# Shaping a small binder for Helicobacter TsaE

A tyrosine sits on a helix of Helicobacter TsaE, among hydrophobic side chains and glutamates, with another helix and several loops nearby. This patch of TsaE, the ATPase subunit of a tRNA-modifying complex, is the target of a 63-residue minibinder.

Target sequence: MQRIYNSIQAKDNLGEIIEFINLLQQKNSYTKTPINIILLKGQVGMGKSHLVHEYCKHKGIMSSSPTFAFLHEYGNEIFHYDLYLKNDEYAMIRLYESLANKGLHFVEWGSQELYLQLQRMGFSCVLLEILPTHDTNMRAYNFLV

Starting binder: GKIILSEEEKEKIREIVQDLKKAIENYPSDDPIRRGYIKAIIRIYRFLLDHGHIDLLEKLLEE

This is the structural model for those sequences.
């Protein structure tokens, strides 16, 4: 079961999306509990990595270029995962082990299935779906529960 | 050396995971006690994976 509880359209300035992510990390009226796991869903080229790097930039945290690495840690505060090539049981257990650590976690190639699995384990996560719009430079950012 | 589990032992493990999931519901998401319970479940899942109990692990992940 998915509900969209916020939808934001943006071109170059992701400030509104970043501030909503910050709001979700605190006690808020949109979710039952504070959220520290952001599952990024979107096709190739929808800007999943870009959003993570813009978030880091707003926080003054250094981030790195995309690599083949499964996990990047930025300033011991932000964890950035790419699940594109990793979906076996070992990879999933490693993901869970890392997600249980304190911090903000961005998981690229998230899915409704992963969202439900994390919810069943007691994690507090949101699914953020990035979709194209009529304008090729504008994307829709849908926060789902 | 892999550890073999009887069907009774597998059912006991399922019950423990269910009990831990119930305990998690008593704590808000930012509570370190909740993280501790989640980590305990993950250690059980890691044990199952390491010892070849993939069918049970997959079933628990769906629950």
């Amino acid at each position: 079961m998915q509900r969209i509880y916020n939808s934001i359209q943006a071109k170059d300035n992701l400030g509104e999306i970043i501030e909503f992510i910050n709001l979700l990390q605190q006690k808020n009226s949109y979710t039952k509990t504070p959220i520290n796991i952001i599952l990024l869903k979107g096709q190739v080229g929808m800007g999943k990595s870009h959003l993570v790097h813009e978030y880091c930039k707003h926080k003054g945290i250094m981030s790195s270029s995309p690599t083949f690495a499964f996990l990047h840690e930025y300033g011991n505060e932000i964890f950035h995962y790419d699940l594109y090539l990793k979906n076996d049981e070992y990879a999933m257990i490693r993901l869970y082990e890392s997600l249980a650590n304190k911090g903000l976690h961005f998981v690229e190639w998230g899915s409704q299935e992963l969202y439900l699995q994390l919810q069943r384990m007691g994690f507090s996560c949101v699914l953020l779906e990035i979709l194209p719009t009529h304008d090729t430079n504008m994307r829709a950012y849908n926060f789902l529960v | 050396g892999k550890i073999i589990l009887s069907e009774e032992e597998k059912e006991k493990i399922r019950e423990i995971v269910q009990d831990l999931k119930k305990a998690i519901e008593n704590y808000p998401s930012d509570d370190p006690i909740r993280r501790g319970y989640i980590k305990a479940i993950i250690r059980i899942y890691r044990f199952l994976l390491d010892h070849g109990h993939i069918d049970l692990l997959e079933k628990l992940l769906e629950e």

Every structure and every effect on binding here is computed, and none is measured.

At the start, the binder's second helix lies across target Ile93, Tyr96, Glu97 and Met121. The loop before it reaches target Pro34, and the third helix meets target Glu89 and Arg120. Each candidate changes the best design so far, called the reference, and is compared with it. Residues belong to the binder unless marked as the target's.

1. In the second helix, Tyr45 rests against target Ile93 and Met121, and Leu49 against target Glu89, Tyr90 and Ile93. Does a candidate with Tyr45 to Asn and Leu49 to Phe hold the target more or less tightly than the starting design? Prediction: far less tightly. Asn45 hardly reaches its neighbours, and Phe49 loses target Glu89. A short polar side chain is probably poor cover for this hydrophobic surface, though the bulkier Phe49 may share the blame.

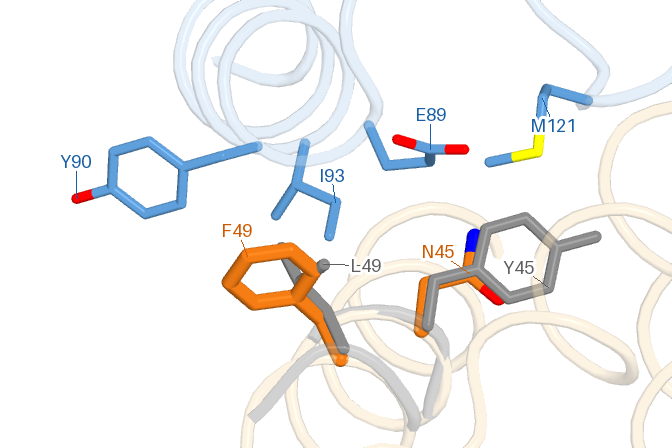
Tyr45 to Asn and Leu49 to Phe, with old side chains in gray, new ones in orange, and target Glu89, Tyr90, Ile93 and Met121 in blue. Only one of the repeated predictions is pictured each time, with dashes for its possible hydrogen bonds; the text follows the consensus of the predictions, so the two can differ.

2. Arg34 in the second helix and Glu62 in the third make hydrogen bonds with target Gly122 and Arg120, respectively. Is binding better after changing Arg34 to Leu and Glu62 to Asp? Prediction: no, it is much worse. Leu34 only grazes target Gly122, and Asp62 has no lasting contact. Leucine's side chain cannot donate a hydrogen bond, and the lost links plausibly outweigh the new ones that form elsewhere.

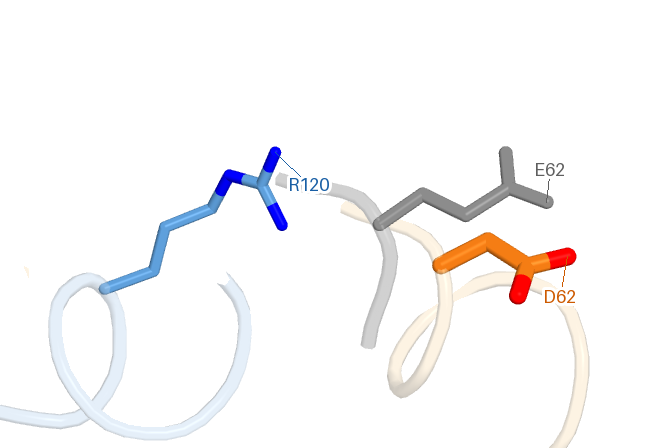
Glu62 to Asp, beside target Arg120.

3. Along the second helix, Ile38 lies on target Gly122 and Phe123, while Arg46 touches target Ile93 and forms a salt bridge with target Glu97. Does changing both Ile38 and Arg46 to Trp make the binder stickier? Prediction: no, far less sticky. The binder cannot be placed reliably, so there are no new contacts to read. Two large rings may not fit, and tryptophan cannot replace the salt bridge.

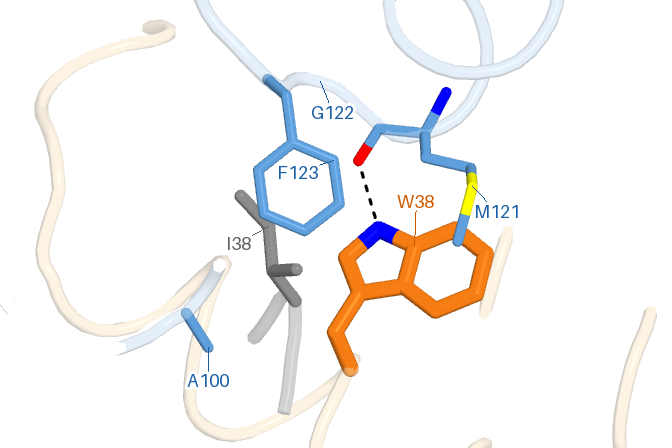
Ile38 to Trp, with target Ala100, Met121, Gly122 and Phe123.

4. Tyr45 and Leu49 together cover target Glu89, Tyr90, Ile93 and Met121. Is changing Tyr45 to Ile and Leu49 to Val harmful or helpful to the complex? Prediction: helpful, and this becomes the reference. Both keep their partners, and Ile45 adds target Tyr96. Asp50 gains a hydrogen bond to target Tyr90, Ile54 meets target Glu89, and Glu58 no longer sits close to that like charge. Compact hydrophobic side chains may let the helices settle more comfortably.

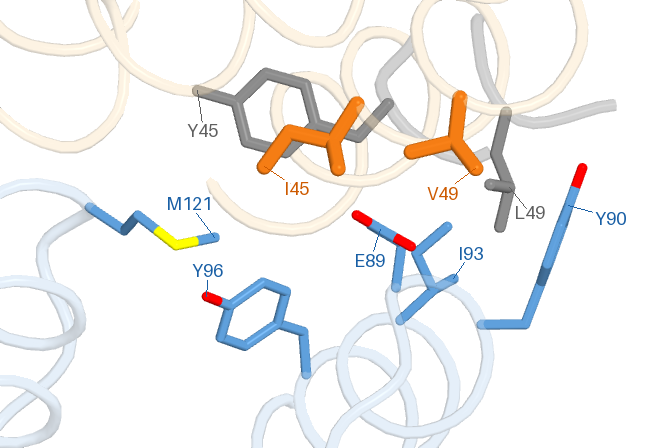
Tyr45 to Ile and Leu49 to Val, with target Glu89, Tyr90, Ile93, Tyr96 and Met121.

5. Ser29, in the loop, hydrogen-bonds to the backbone of target Pro34, and Arg46 pairs with target Glu97. What does changing Ser29 to Asn and Arg46 to Lys do to target engagement? Prediction: probably much weaker engagement. Asn29 keeps the bond and adds one to target Ser124, but Lys46 makes no salt bridge here, and Ile38 leaves target Gly122. The larger loop residue may shift the second helix, although neither change is isolated.

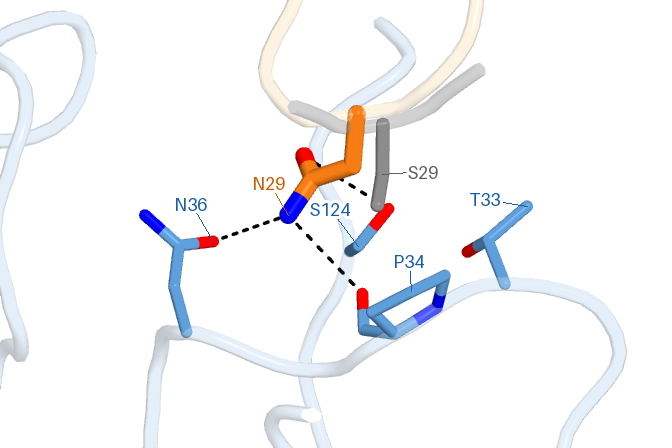
Ser29 to Asn, with target Thr33, Pro34, Asn36 and Ser124.

6. Ile45 touches target Ile93, Tyr96 and Met121, while Leu57 in the third helix now has no stable partner. With Ile45 to Tyr and Leu57 to Tyr, does the candidate bind better or worse than the reference? Prediction: better, and both changes carry forward. The restored Tyr45 touches only target Met121, but Tyr57 reaches target Glu89 and Ile93. Its long ring seems to cover surface that leucine misses, though the gain belongs to the pair.

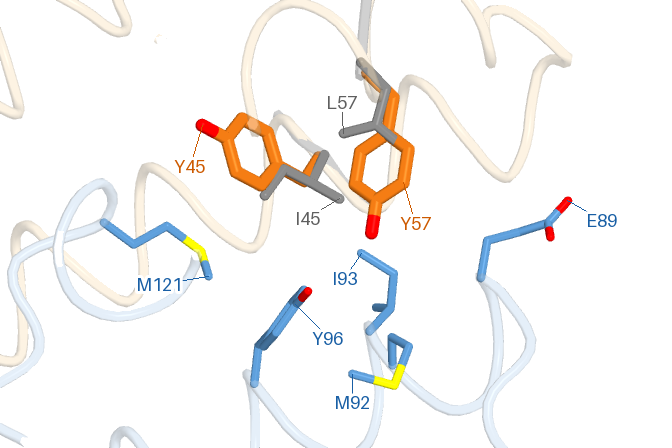
Ile45 to Tyr and Leu57 to Tyr, with target Glu89, Met92, Ile93, Tyr96 and Met121.

7. Ser29 sits against target Thr33 and bonds to target Pro34, while Arg34 bonds to the backbone of target Gly122. Does binding improve with Ser29 to Leu and Arg34 to Lys, or not? Prediction: it drops sharply. Leu29 lies against target Asn36 and Ser124 instead, and Lys34 scarcely meets target Gly122. Both hydrogen bonds disappear, suggesting that new packing and a preserved charge cannot replace them.

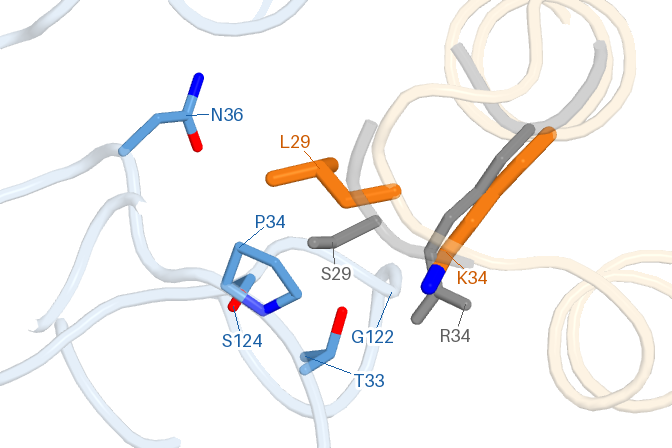
Ser29 to Leu and Arg34 to Lys, with target Thr33, Pro34, Asn36, Gly122 and Ser124.

8. Ser29 contacts target Thr33 and Pro34, and Lys39 in the second helix leans on target Ala100. Is the binder stickier with Ser29 to Glu and Lys39 to Arg? Prediction: no, less sticky. Arg39 adds a hydrogen bond to the backbone of target Ala100, but Glu29 trades serine's contacts for target Ser124. A charged glutamate side chain cannot donate a bond to a backbone carbonyl, which may explain the loss.

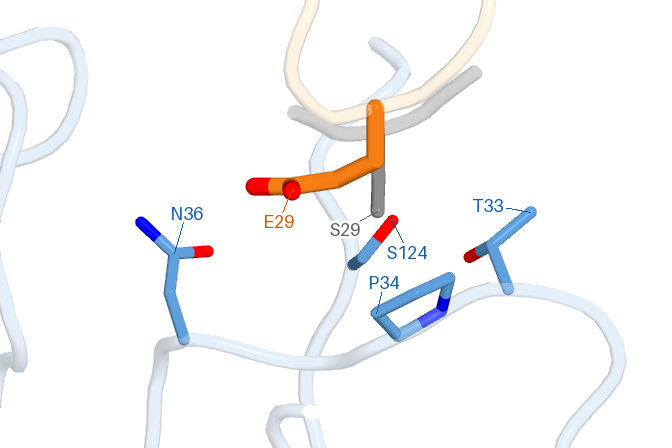
Ser29 to Glu, with target Thr33, Pro34, Asn36 and Ser124.

9. In the second helix, Arg35 touches target Lys102, and Ile42 nestles among target Tyr96, Glu97 and Phe123. Does changing both Arg35 and Ile42 to Met help or harm the complex? Prediction: it does great harm. No dependable bound arrangement emerges, so contacts cannot explain the result. One possibility is that flexible methionine fits the centre of the site less well than branched isoleucine.

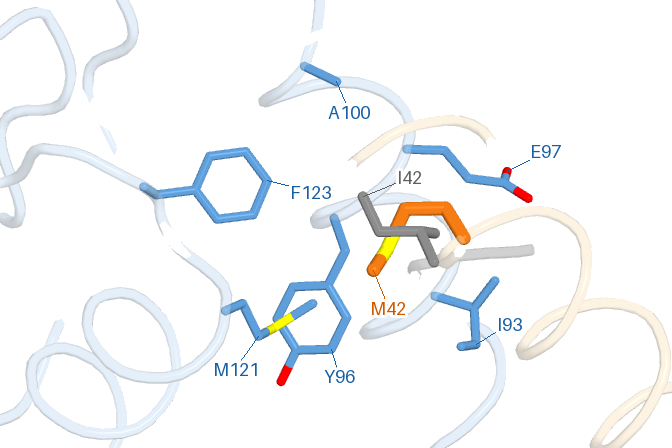
Ile42 to Met, with target Ile93, Tyr96, Glu97, Ala100, Met121 and Phe123.

10. Lys39 rests on target Ala100, and Asp50, further along the same helix, just brushes target Tyr90. How does engagement respond to changing Lys39 to Arg and Asp50 to Glu? Prediction: it probably strengthens, making this the reference. Arg39 keeps the packing and hydrogen-bonds to target Asn101 and the backbone of target Ala100, while Glu50 remains marginal. Arginine's several hydrogen-bond donors offer a likely reason, though a contribution from Glu50 cannot be excluded.

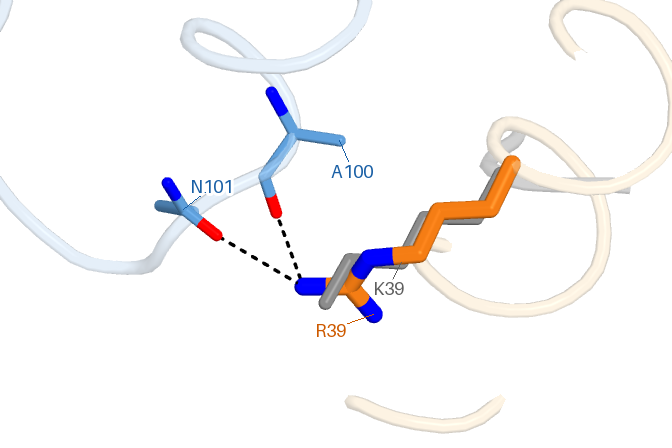
Lys39 to Arg, with target Ala100 and Asn101.

11. Arg35 now only skims target Ala100, Asn101 and Lys102, while Leu61 in the third helix lies against target Tyr96 and Gln117. With Arg35 to Tyr and Leu61 to Gln, how does binding compare with the reference? Prediction: it is worse. Tyr35 meets target Ala100 and Phe123, and Gln61 hydrogen-bonds to target Tyr96. However, leucine's packing is gone and Ile42 loses target Phe123, so the new contacts may come at the expense of better ones.

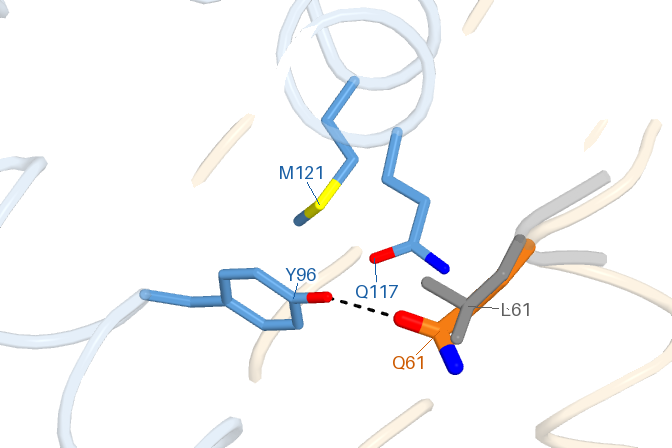
Leu61 to Gln, with target Tyr96, Gln117 and Met121.

12. Ser29 now hydrogen-bonds to both target Thr33 and Pro34, and Ile54 in the third helix touches target Glu89. Is binding better after changing Ser29 to Leu and Ile54 to His? Prediction: no, it is worse. His54 hydrogen-bonds to target Glu89, and Leu29 lies against target Ile35, Asn36 and Ser124. These gains apparently fail to repay the loss of serine's bonds and of Val49's contact with target Ile93.

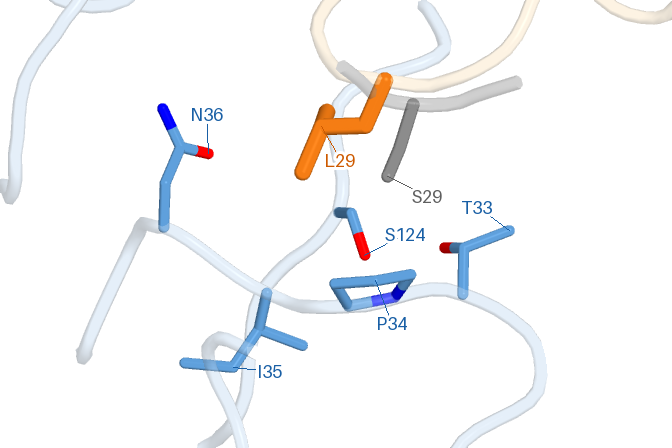
Ser29 to Leu, with target Thr33, Pro34, Ile35, Asn36 and Ser124.

13. Ile42 is surrounded by target Tyr96, Glu97, Met121 and Phe123, while the terminal Glu63 hardly reaches target Arg120. Does changing Ile42 to Phe and Glu63 to Leu make the binder stickier? Prediction: no, much less sticky. The complex is too uncertain for its contacts to be interpreted. Crowding by a rigid ring at the enclosed position 42 seems a likelier cause than the change at the tail.

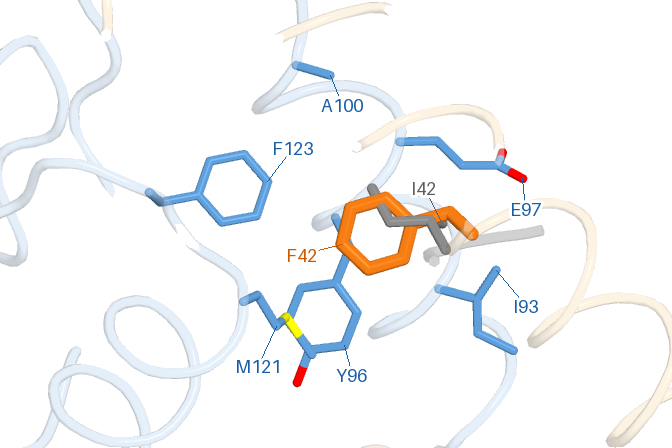
Ile42 to Phe, with target Ile93, Tyr96, Glu97, Ala100, Met121 and Phe123.

14. Leu61 touches target Tyr96 and Gln117, and both it and Glu62 make backbone hydrogen bonds with target Arg120. Is changing Leu61 and Glu62 to Phe harmful or helpful? Prediction: very harmful. Both new residues press against target Arg120, and Phe61 also reaches target Met121. Yet the hydrogen bonds to that arginine vanish, including one from Lys21 in the first helix. The rings probably displace the end of the third helix.

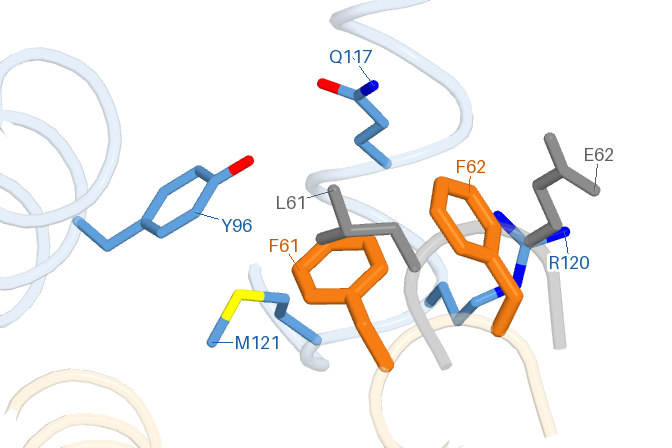
Leu61 to Phe and Glu62 to Phe, with target Tyr96, Gln117, Arg120 and Met121.

15. Arg46 lies on target Ile93 and pairs with target Glu97, while Glu62's backbone bonds to target Arg120. What follows for engagement from changing Arg46 to Lys and Glu62 to Ala? Prediction: probably little change, and the reference stays. Lys46 keeps the packing and, unlike in candidate 5, the salt bridge. Ala62 keeps the backbone bond, which suggests that the glutamate side chain is dispensable.

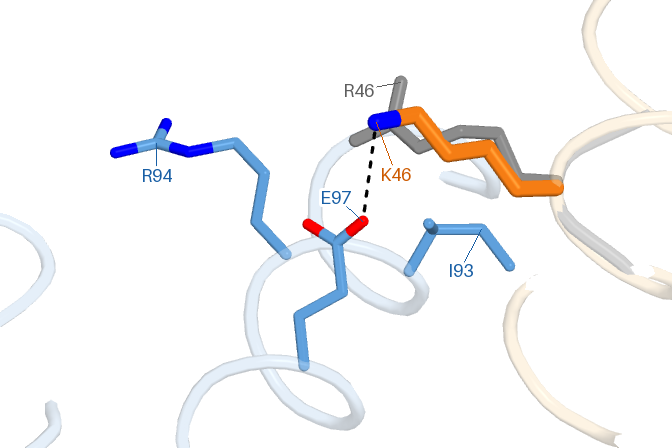
Arg46 to Lys, with target Ile93, Arg94 and Glu97.

16. Tyr57 covers target Glu89 and Ile93, and Leu61 covers target Tyr96 and Gln117. Does a candidate with Tyr57 to Val and Leu61 to Tyr bind better or worse? Prediction: far worse. Val57 makes no consistent contact, and Tyr61 keeps target Tyr96 but loses target Gln117. Lys21 and Glu62 also lose their bonds to target Arg120. Valine is probably too short for its position, and tyrosine too bulky for the other.

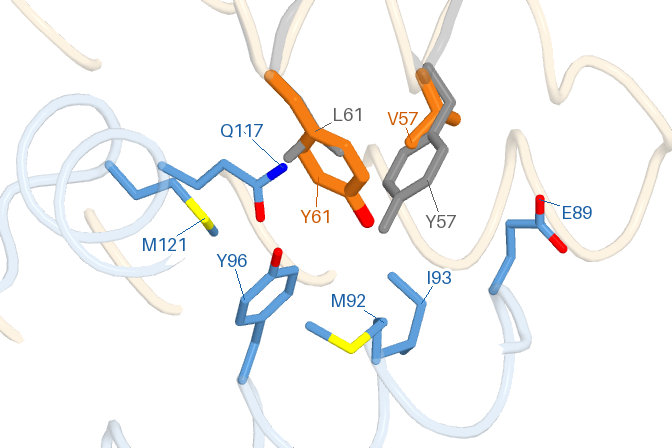
Tyr57 to Val and Leu61 to Tyr, with target Glu89, Met92, Ile93, Tyr96, Gln117 and Met121.

17. Ser29 hydrogen-bonds to target Thr33 and Pro34, and Arg39 to target Ala100 and Asn101. Is binding any better with Ser29 to Glu and Arg39 to Val? Prediction: no, it falls. Glu29 touches target Thr33 and Ser124 without bonding, and Val39 only brushes target Ala100. Arg35 picks up a bond to that alanine's backbone, but this seems too little to offset the losses at both target loops.

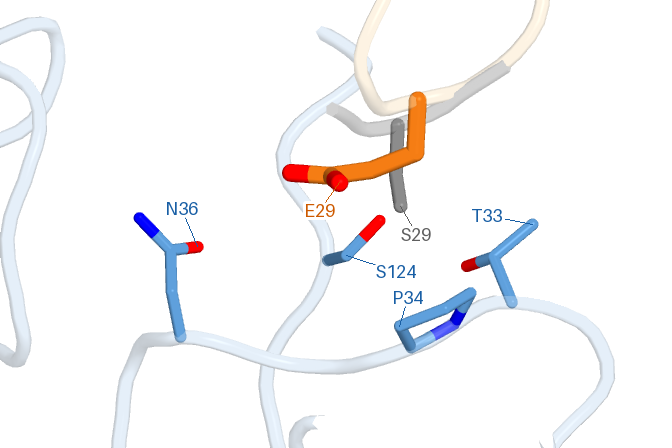
Ser29 to Glu, beside target Thr33, Pro34, Asn36 and Ser124.

The best design overall is candidate 10, which is predicted to bind far better than the start. It carries Lys39 to Arg, Leu49 to Val, Asp50 to Glu and Leu57 to Tyr.

Final binder: GKIILSEEEKEKIREIVQDLKKAIENYPSDDPIRRGYIRAIIRIYRFLVEHGHIDLYEKLLEE

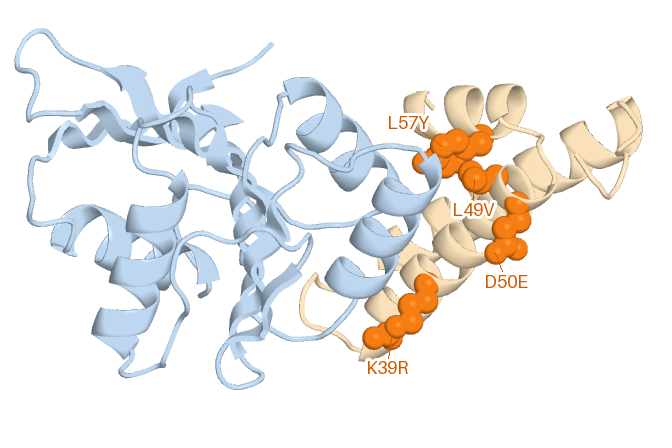
The final complex, with the target in pale blue, the binder in pale orange, and side chains that differ from the start as orange spheres.

So what does this target want? Since the changes come in pairs, preferences at single positions are inferences. At the centre, the predictions favor branched hydrophobic side chains: Ile38, Ile42 and Leu61 cover the surface around target Tyr96, Met121 and Phe123. Near target Glu89 and Ile93, they favor a small Val49 together with a long aromatic Tyr57. Position 45 accommodates tyrosine or isoleucine.

Around that core, the predictions favor well-placed polar groups. Ser29, Arg34 and Arg39 hydrogen-bond to the target's loops, a positive residue at 46 pairs with target Glu97, and Lys21 and the backbone at 61 and 62 hold target Arg120. They disfavor candidates that enlarge Ser29, replace Arg34 or Ile42, put polar amides at 45 or 61, or bring aromatic rings to 38, 61 or 62. In these models, extra packing tends not to pay for the hydrogen bonds it displaces.